# Designing a minibinder for the mannitol-specific phosphotransferase enzyme IIA component

The target is the mannitol-specific phosphotransferase enzyme IIA component from Microbacteriaceae.

Target sequence: MAPTLDELGRLLPDAGIAFDLDFDDRNGVIRHVGGMLVARGSVEASYIAEMLDRERAVSTYVGHGIAMPHGTLGAKDEVLAEGLAFVRLAHPVDWGGESVSVVIGIAARGRRYIALLSQLAAALLDGGRAEALLSAATPSEVRSLLAG

Starting binder: RRRRRRRKFRRLVRKTREAIKRIEELFEFKEDNDDSSFVVFFAFLYLQSLYFFLKSFKKKVEGDEELRKKIKRLLRIFTFLFYILLEFYEEEKR

The predicted pose of the binder on its target:
């Protein structure tokens, strides 16, 4: 159900995990996690605008103070390789009326768009794991919590 | 009585996990399938039945605010899943 630890080692290496960053609003957070996806070679820079457009359509908030911003499916040509970026915020950010402290940026296309997004959503069904992400101290802990 | 309601909630979480797994399998299997509308439609119907069950259950446990919060969080996962399925359907129509 949830992604394996091996998959997360590839999709979410230590360089893709940042703690205690601080932002004024959700668009700043989305630009940052999108920038992390650009830096790892997963997406073109124009994917960031697609992530902002996707969030405006329907919020990617999934509960427990967690949001999962990603580009629209129409941005498939901007996705070069699947990948994740994880940010825990030093202070919660307003996310369309919800308070968000963990943001997971997602690059995916095609069938992996559905599979990866649903796998991550399923991992967060465990309220204990979702709450633990808010206080995770290491990249290894983040991957373990998402792996289920 | 509270224990019975907690057990029912845990069962619904298990059923939700199973539903998500079945959706993943359907999308993996359809790799060369031309009719994406069938897969999306079936996935939507399956999630919708659980969604309505959860909403009904939330009303029945009106006096238990802790459990109602847990159900609300689970319903957010369904809202997220409905939207990504809708987005996939709209892109396949193009």
């Amino acid at each position: 159900m949830a992604p394996t630890l091996d998959e997360l080692g590839r999709l979410l290496p230590d360089a893709g995990i940042a703690f205690d960053l601080d932002f004024d609003d959700r668009n700043g957070v989305i630009r940052h996690v999108g920038g992390m996806l650009v830096a790892r070679g997963s997406v073109e820079a124009s994917y960031i605008a697609e992530m902002l457009d996707r969030e405006r359509a329907v919020s990617t908030y999934v509960g427990h103070g967690i949001a999962m911003p990603h580009g629209t499916l129409g941005a498939k040509d901007e996705v070069l390789a699947e990948g994740l970026a994880f940010v825990r915020l030093a202070h919660p950010v307003d996310w369309g009326g919800e308070s968000v402290s963990v943001v997971i940026g997602i690059a995916a296309r095609g069938r992996r768009y559905i599979a990866l997004l649903s796998q991550l959503a399923a991992a967060l069904l465990d309220g204990g794991r979702a709450e633990a992400l808010l206080s995770a101290a290491t990249p290894s802990e983040v991957r373990s919590l998402l792996a289920g | 009585r509270r224990r019975r309601r907690r057990r029912k909630f845990r069962r619904l979480v298990r059923k939700t996990r199973e539903a998500i797994k079945r959706i993943e399998e359907l999308f993996e299997f359809k790799e060369d399938n031309d009719d994406s509308s069938f897969v999306v439609f079936f996935a939507f119907l399956y999630l919708q039945s659980l969604y309505f069950f959860l909403k009904s259950f939330k009303k029945k446990v009106e006096g238990d605010e802790e459990l109602r919060k847990k159900i609300k969080r689970l319903l957010r996962i369904f809202t997220f899943l409905f939207y990504i399925l809708l987005e996939f359907y709209e892109e396949e129509k193009r």

All structures and changes in binding described here are computed, and none has been confirmed by measurement.

## Trial 1: R17Y and E91D

With R17Y and E91D, predicted binding is greatly diminished. In the starting binder, R17 rests against target L125, while E91 contacts target L73 and forms a salt bridge with target K76. A shorter aspartate might not reach that lysine, but the variant cannot be placed reliably, so the cause is uncertain.

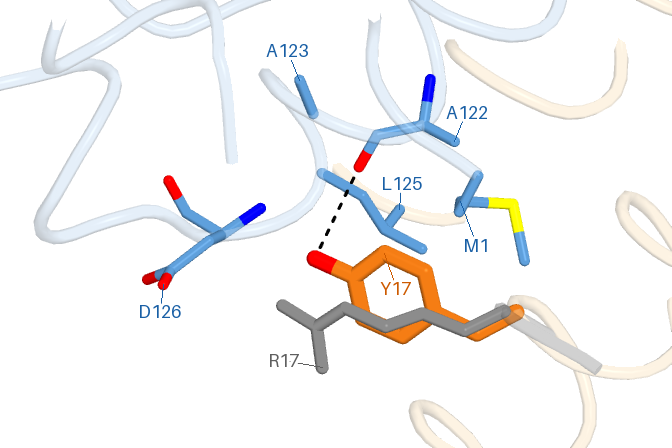
R17Y near target A122, L125 and D126, with the old side chain gray, the new one orange and target residues blue. Only one of the repeated predictions is pictured each time, with dashes for its possible hydrogen bonds; the description keeps to bonds found in a majority of the models.

## Trial 2: R17N and K30Y

The predicted binding outlook for R17N with K30Y is strongly negative. Asparagine offers less surface to target L125 than arginine does. Binder K30 hydrogen-bonds to target R111 through its backbone, which tyrosine could also do unless the loop shifts. No dependable complex emerges to distinguish these effects.

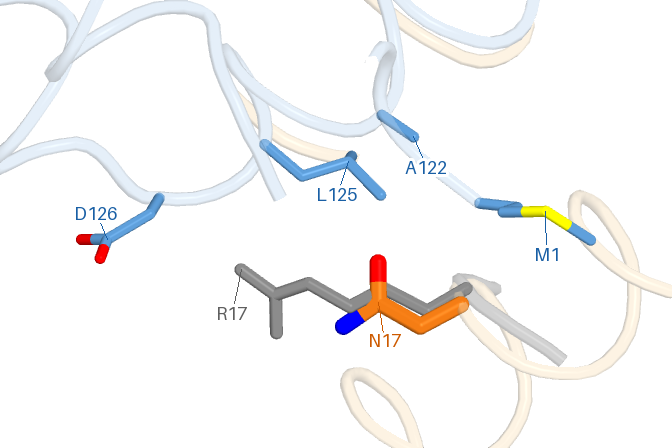
R17N near target A122, L125 and D126.

## Trial 3: R7K and E24K

R7K with E24K probably makes no real difference to predicted affinity. Binder position 7 has no lasting target contact either way. K24 keeps the glutamate's contacts with target M1 and Q119 but loses its hydrogen bond to the Q119 backbone, which seems dispensable here. The starting design stays.

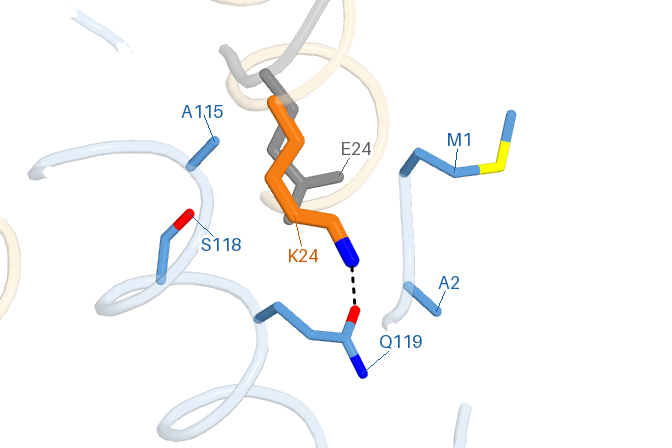
E24K near target M1 and Q119.

## Trial 4: F27Y and I77V

Think of F27Y with I77V as a large downgrade to predicted binding. Binder F27 lies against target I114, and binder I77 against target V62 and L125. Adding a hydroxyl or removing a carbon could disturb these hydrophobic contacts, though the variant's placement is too uncertain to tell.

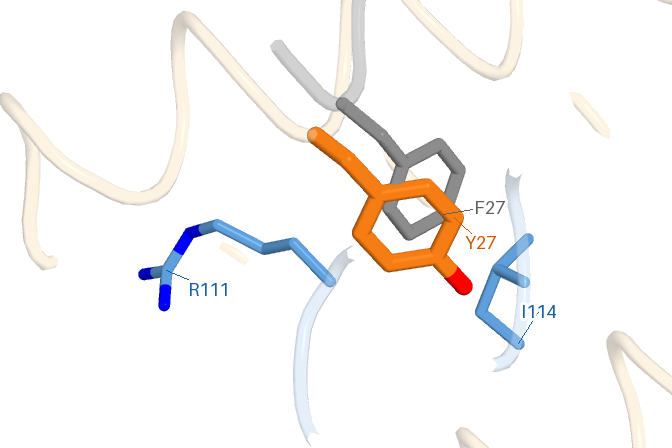
F27Y near target R111 and I114.

## Trial 5: R73H and I84Y

Carrying R73H and I84Y, the binder is predicted to be severely impaired relative to the best design so far. Its R73 only grazes target H64, whereas its I84 nestles against target I114 and L117. Tyrosine may be too bulky there, but no reliable model shows a clash.

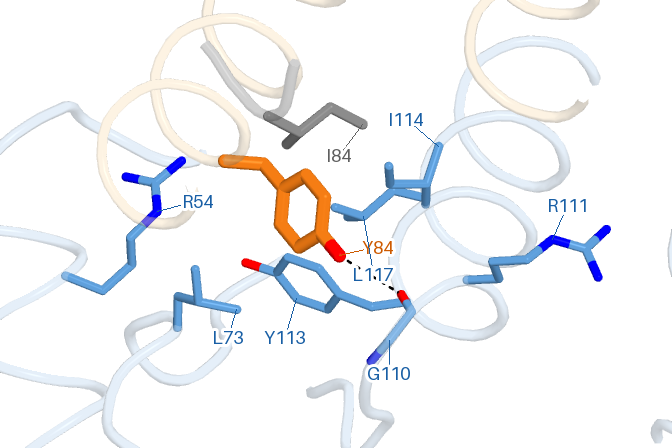
I84Y near target Y113, I114 and L117.

## Trial 6: R17I and F88L

The computed effect of R17I with F88L is highly unfavorable for binding, and the docking becomes uncertain. Leucine may cover target L73 and I114 less fully than the binder's F88 ring. Replacing R17, next to target L125, has again accompanied a large loss, but always with a second swap.

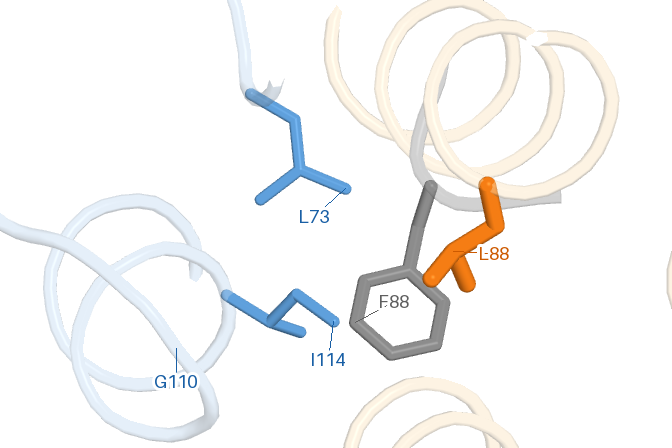
F88L near target L73 and I114.

## Trial 7: R76H and F78L

With R76H and F78L, predicted binding is greatly enhanced. Binder R76 contacts target Y61 and hydrogen-bonds to its backbone. H76 gives up that bond but lies against both Y61 and V62, suggesting that a compact ring suits this loop. Binder position 78 makes no persistent target contact, though it could act indirectly.

Elsewhere, binder L81 gains contact with target A121, and binder F27 settles against target R111. Both swaps are carried forward.

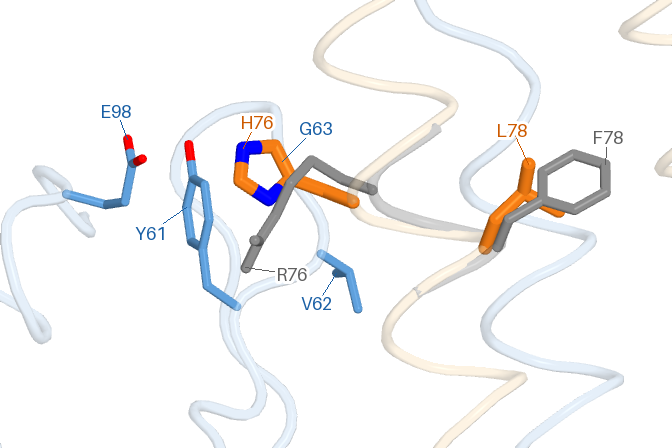
R76H and F78L, with target Y61, V62, G63 and E98.

## Trial 8: K30N and F80A

For K30N with F80A, the modelled binding outlook is strongly negative, with no trustworthy complex. Binder F80 fills a pocket lined by target T60, V62, M68, H70, L117 and A121, which alanine would leave largely empty. K30N could also disturb the binder loop's backbone bond to target R111.

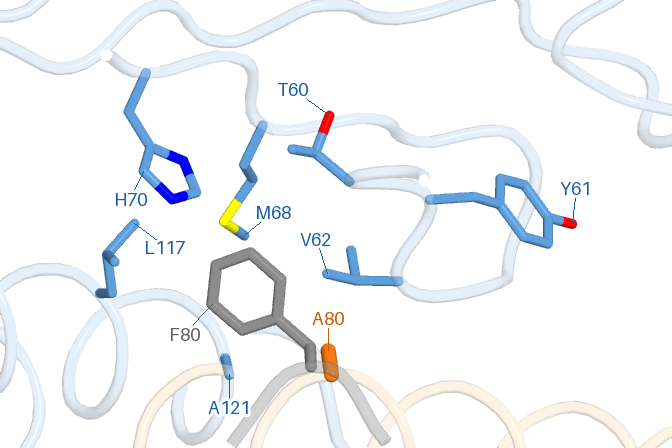
F80A among target T60, V62, M68, H70, L117 and A121.

## Trial 9: K21E and L74F

K21E with L74F probably brings a loss in predicted affinity. Binder position 21 touches target M1 with either charge. F74 meets target L125 more fully than leucine does, but binder T16 and I20 lose their contacts with that residue. The ring may simply displace its neighbors.

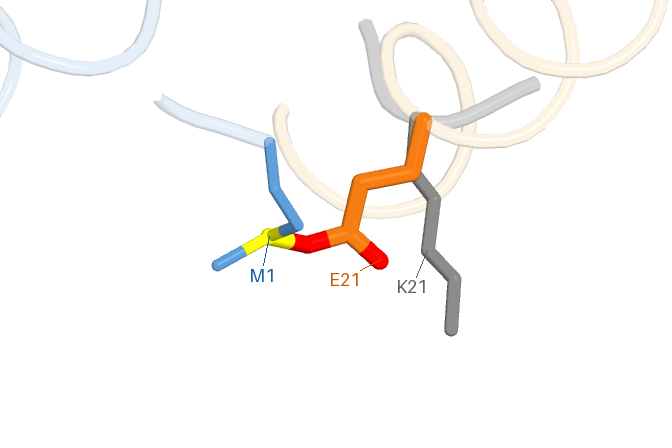
K21E near target M1.

## Trial 10: E31W and L74E

Treat E31W with L74E as a major downgrade to predicted binding. Binder E31 and L74 only brush target R111 and L125, respectively. The swaps remove an acid near an arginine and put one near a leucine, both plausibly costly, but no credible arrangement is found to support either explanation.

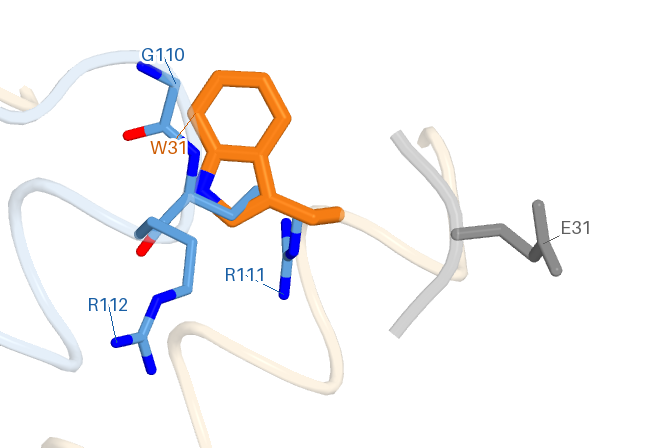
E31W, laid onto the earlier design's pose, near target G110, R111 and R112.

## Trial 11: D32F and H76R

Carrying D32F and H76R, the binder is much weaker in predicted binding than the best design so far. F32 loses the aspartate's faint contact with target R111. The restored R76 forms a salt bridge with target E98, but both it and binder I77 lose contact with target V62. Together with trial 7, this suggests that histidine fits better, although neither trial isolates it.

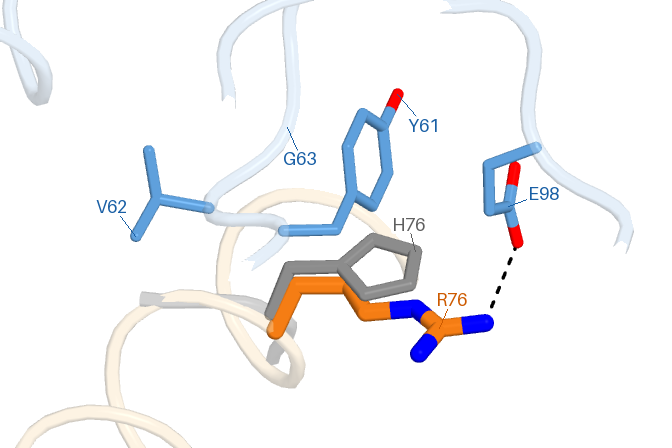
H76R near target Y61, V62 and E98.

## Trial 12: I20A and R73N

The predicted effect of I20A with R73N is favorable for binding. Binder R73 now leans on target H64. Asparagine in its place also contacts target G63 and hydrogen-bonds to both the backbone and side chain of H64, as a short amide is well suited to do.

A20 retains only light contact with target S118 and A122, giving up M1 and L125. The smaller residue may let the helices settle differently, as binder I77 now reaches target L124. Both swaps are kept.

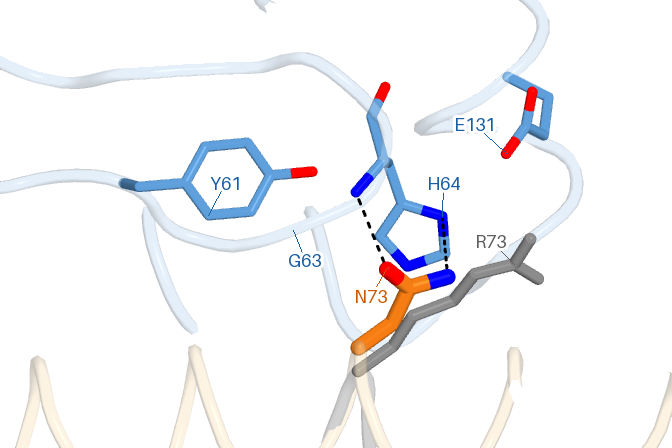
R73N near target G63 and H64.

## Trial 13: F27M and E87D

With F27M and E87D, modelled binding is enhanced. Flexible M27 stays against target R111 and trades I114 for A115, while binder I84 regains contact with target I114. D87 loses the salt bridge to target R54, keeps the hydrogen bond to target Y113 and adds one to the backbone of target L73. The shorter acid may fit this site more snugly, though the credit cannot be divided. Both swaps are carried forward.

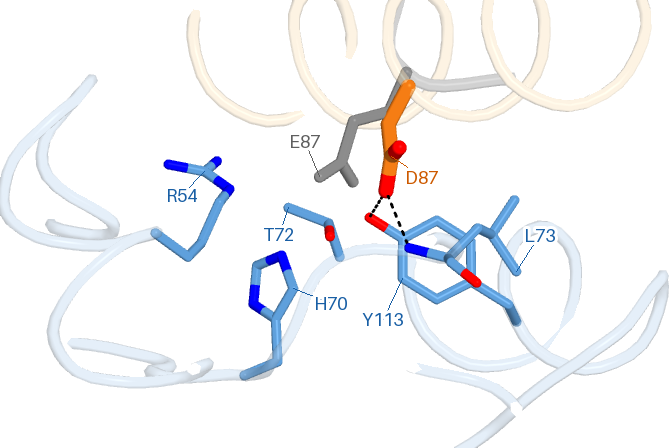
E87D near target R54, T72, L73 and Y113.

## Trial 14: K8E and F80A

The computed binding outlook for K8E with F80A is very poor. Binder position 8 has no stable target contact before or after. A80 merely grazes target V62 and loses the rest of the pocket. The missing ring is the likely cause, in agreement with trial 8.

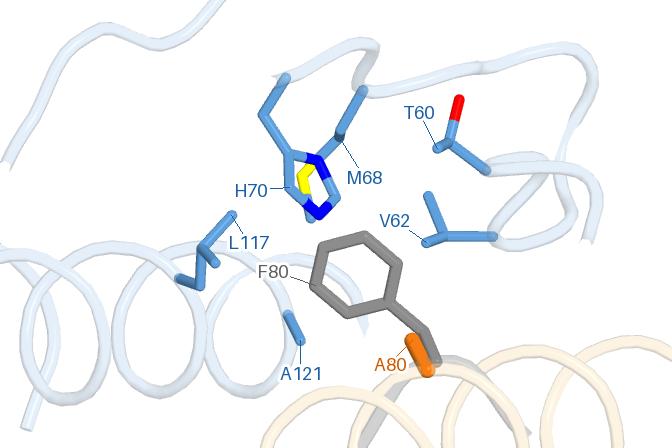
F80A among target T60, V62, M68, H70, L117 and A121.

## Trial 15: A20K and F80I

A20K with F80I probably means a large loss in predicted affinity, and the binder's position becomes uncertain. Isoleucine is hydrophobic, but its branched shape may not fill the pocket around target M68 and H70 as a flat ring does. K20 also adds bulk and charge near target S118 and A122.

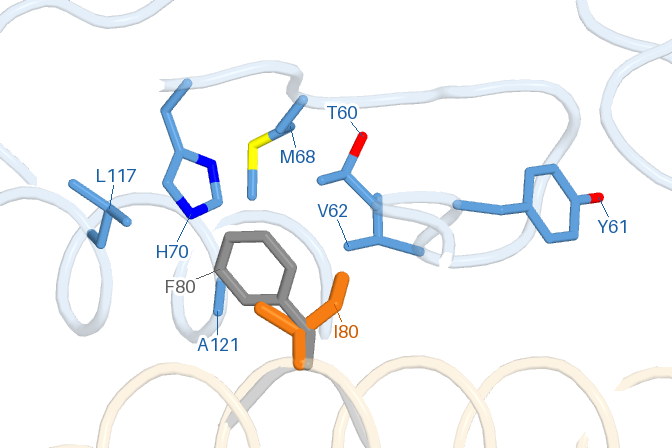
F80I, laid onto the earlier design's pose, near target V62, M68, H70 and L117.

## Trial 16: L74A and I84G

Think of L74A with I84G as a downgrade to expected binding. A74 loses a marginal contact with target L125. Binder I84 fits against target Y113, I114, L117 and S118, a patch that glycine hardly reaches. Lost packing is a plausible cause, and glycine may also loosen the helix.

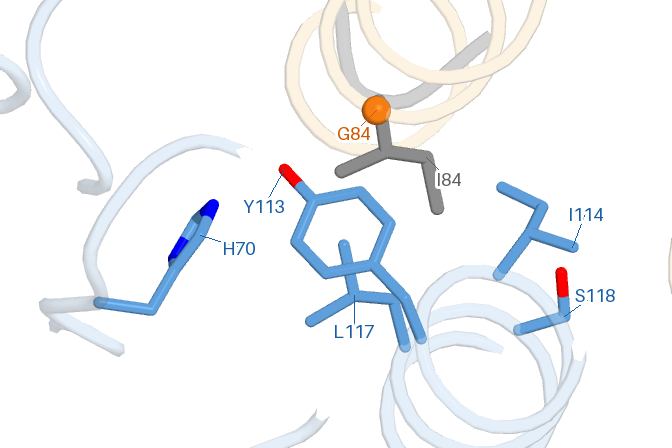
I84G near target Y113, I114, L117 and S118.

## Trial 17: L74M and L81I

Carrying L74M and L81I, the binder is impaired in predicted binding relative to the best design so far. M74 skims target L125 much as leucine does. I81 keeps target A121 but loses S118, and binder R17 loses its bond to the backbone of target A122. Branching nearer the backbone may alter how the helices sit.

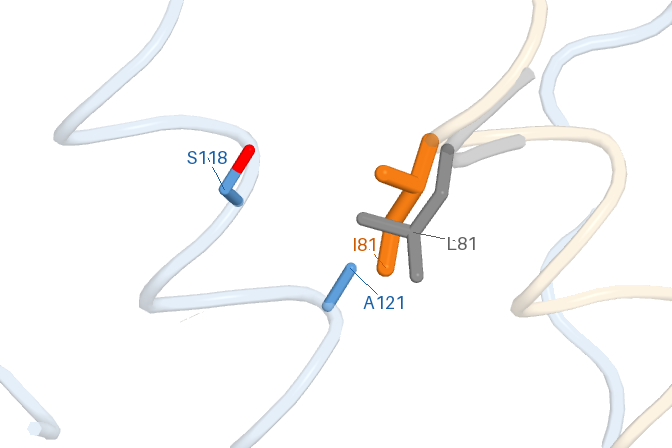
L81I near target S118 and A121.

## Trial 18: A20Y and E24K

The modelled effect of A20Y with E24K is unfavorable for binding. Y20 contacts target M1, S118, Q119 and A122 and bonds to the M1 backbone. However, K24 loses the glutamate's hydrogen bonds to target M1 and Q119, and binder M27 and F29 disengage from target R111. E24K was tolerated in trial 3, so either tyrosine pushes the helix away or E24 matters more in this design.

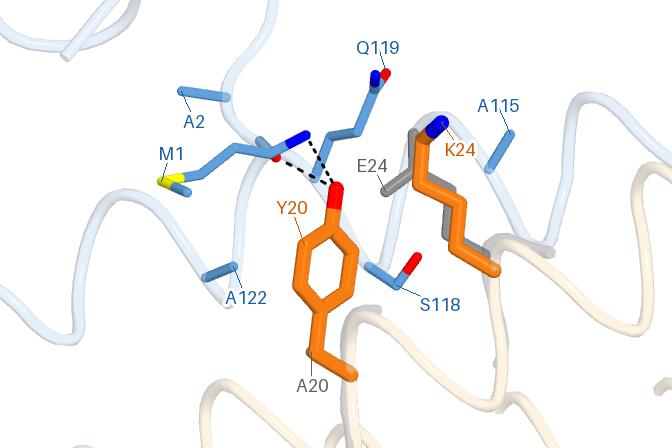
A20Y and E24K near target M1, S118, Q119 and A122.

## The final design

The best design overall comes from trial 13 and carries I20A, F27M, R73N, R76H, F78L and E87D. Its interface is modelled with confidence, and its predicted binding is far better than the starting binder's.

Final binder: RRRRRRRKFRRLVRKTREAAKRIEELMEFKEDNDDSSFVVFFAFLYLQSLYFFLKSFKKKVEGDEELRKKIKNLLHILTFLFYILLDFYEEEKR

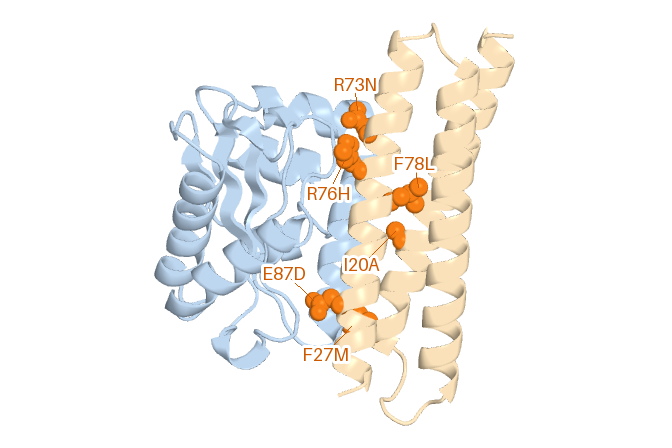
The whole final complex, with the target pale blue, the binder pale orange and side chains that differ from the start as orange spheres.

## What this target wants from a binder

The predictions favor a hydrophobic core along the binder's third helix. F80 fills the pocket around target V62, M68, H70 and L117, flanked by binder I77, L81, I84 and F88. Around this core they favor compact polar residues: N73 bonding to target H64, H76 against target Y61 and V62, and D87 bonding to target L73 and Y113. Binder E91 supplies a salt bridge to target K76.

On the binder's first helix, the favored design keeps R17 beside target L125 and E24 beside target Q119, with a small alanine at position 20 and a flexible methionine at 27. The binder backbone around that methionine hydrogen-bonds to target R111.

The predictions argue most consistently against removing the ring at binder position 80. They also discourage replacing R17 or L74, placing glycine or tyrosine at 84, and adding bulk back at 20. Because all swaps come in pairs, these preferences remain inferences. A new contact or salt bridge is not enough to improve predicted binding if the surrounding fit is lost.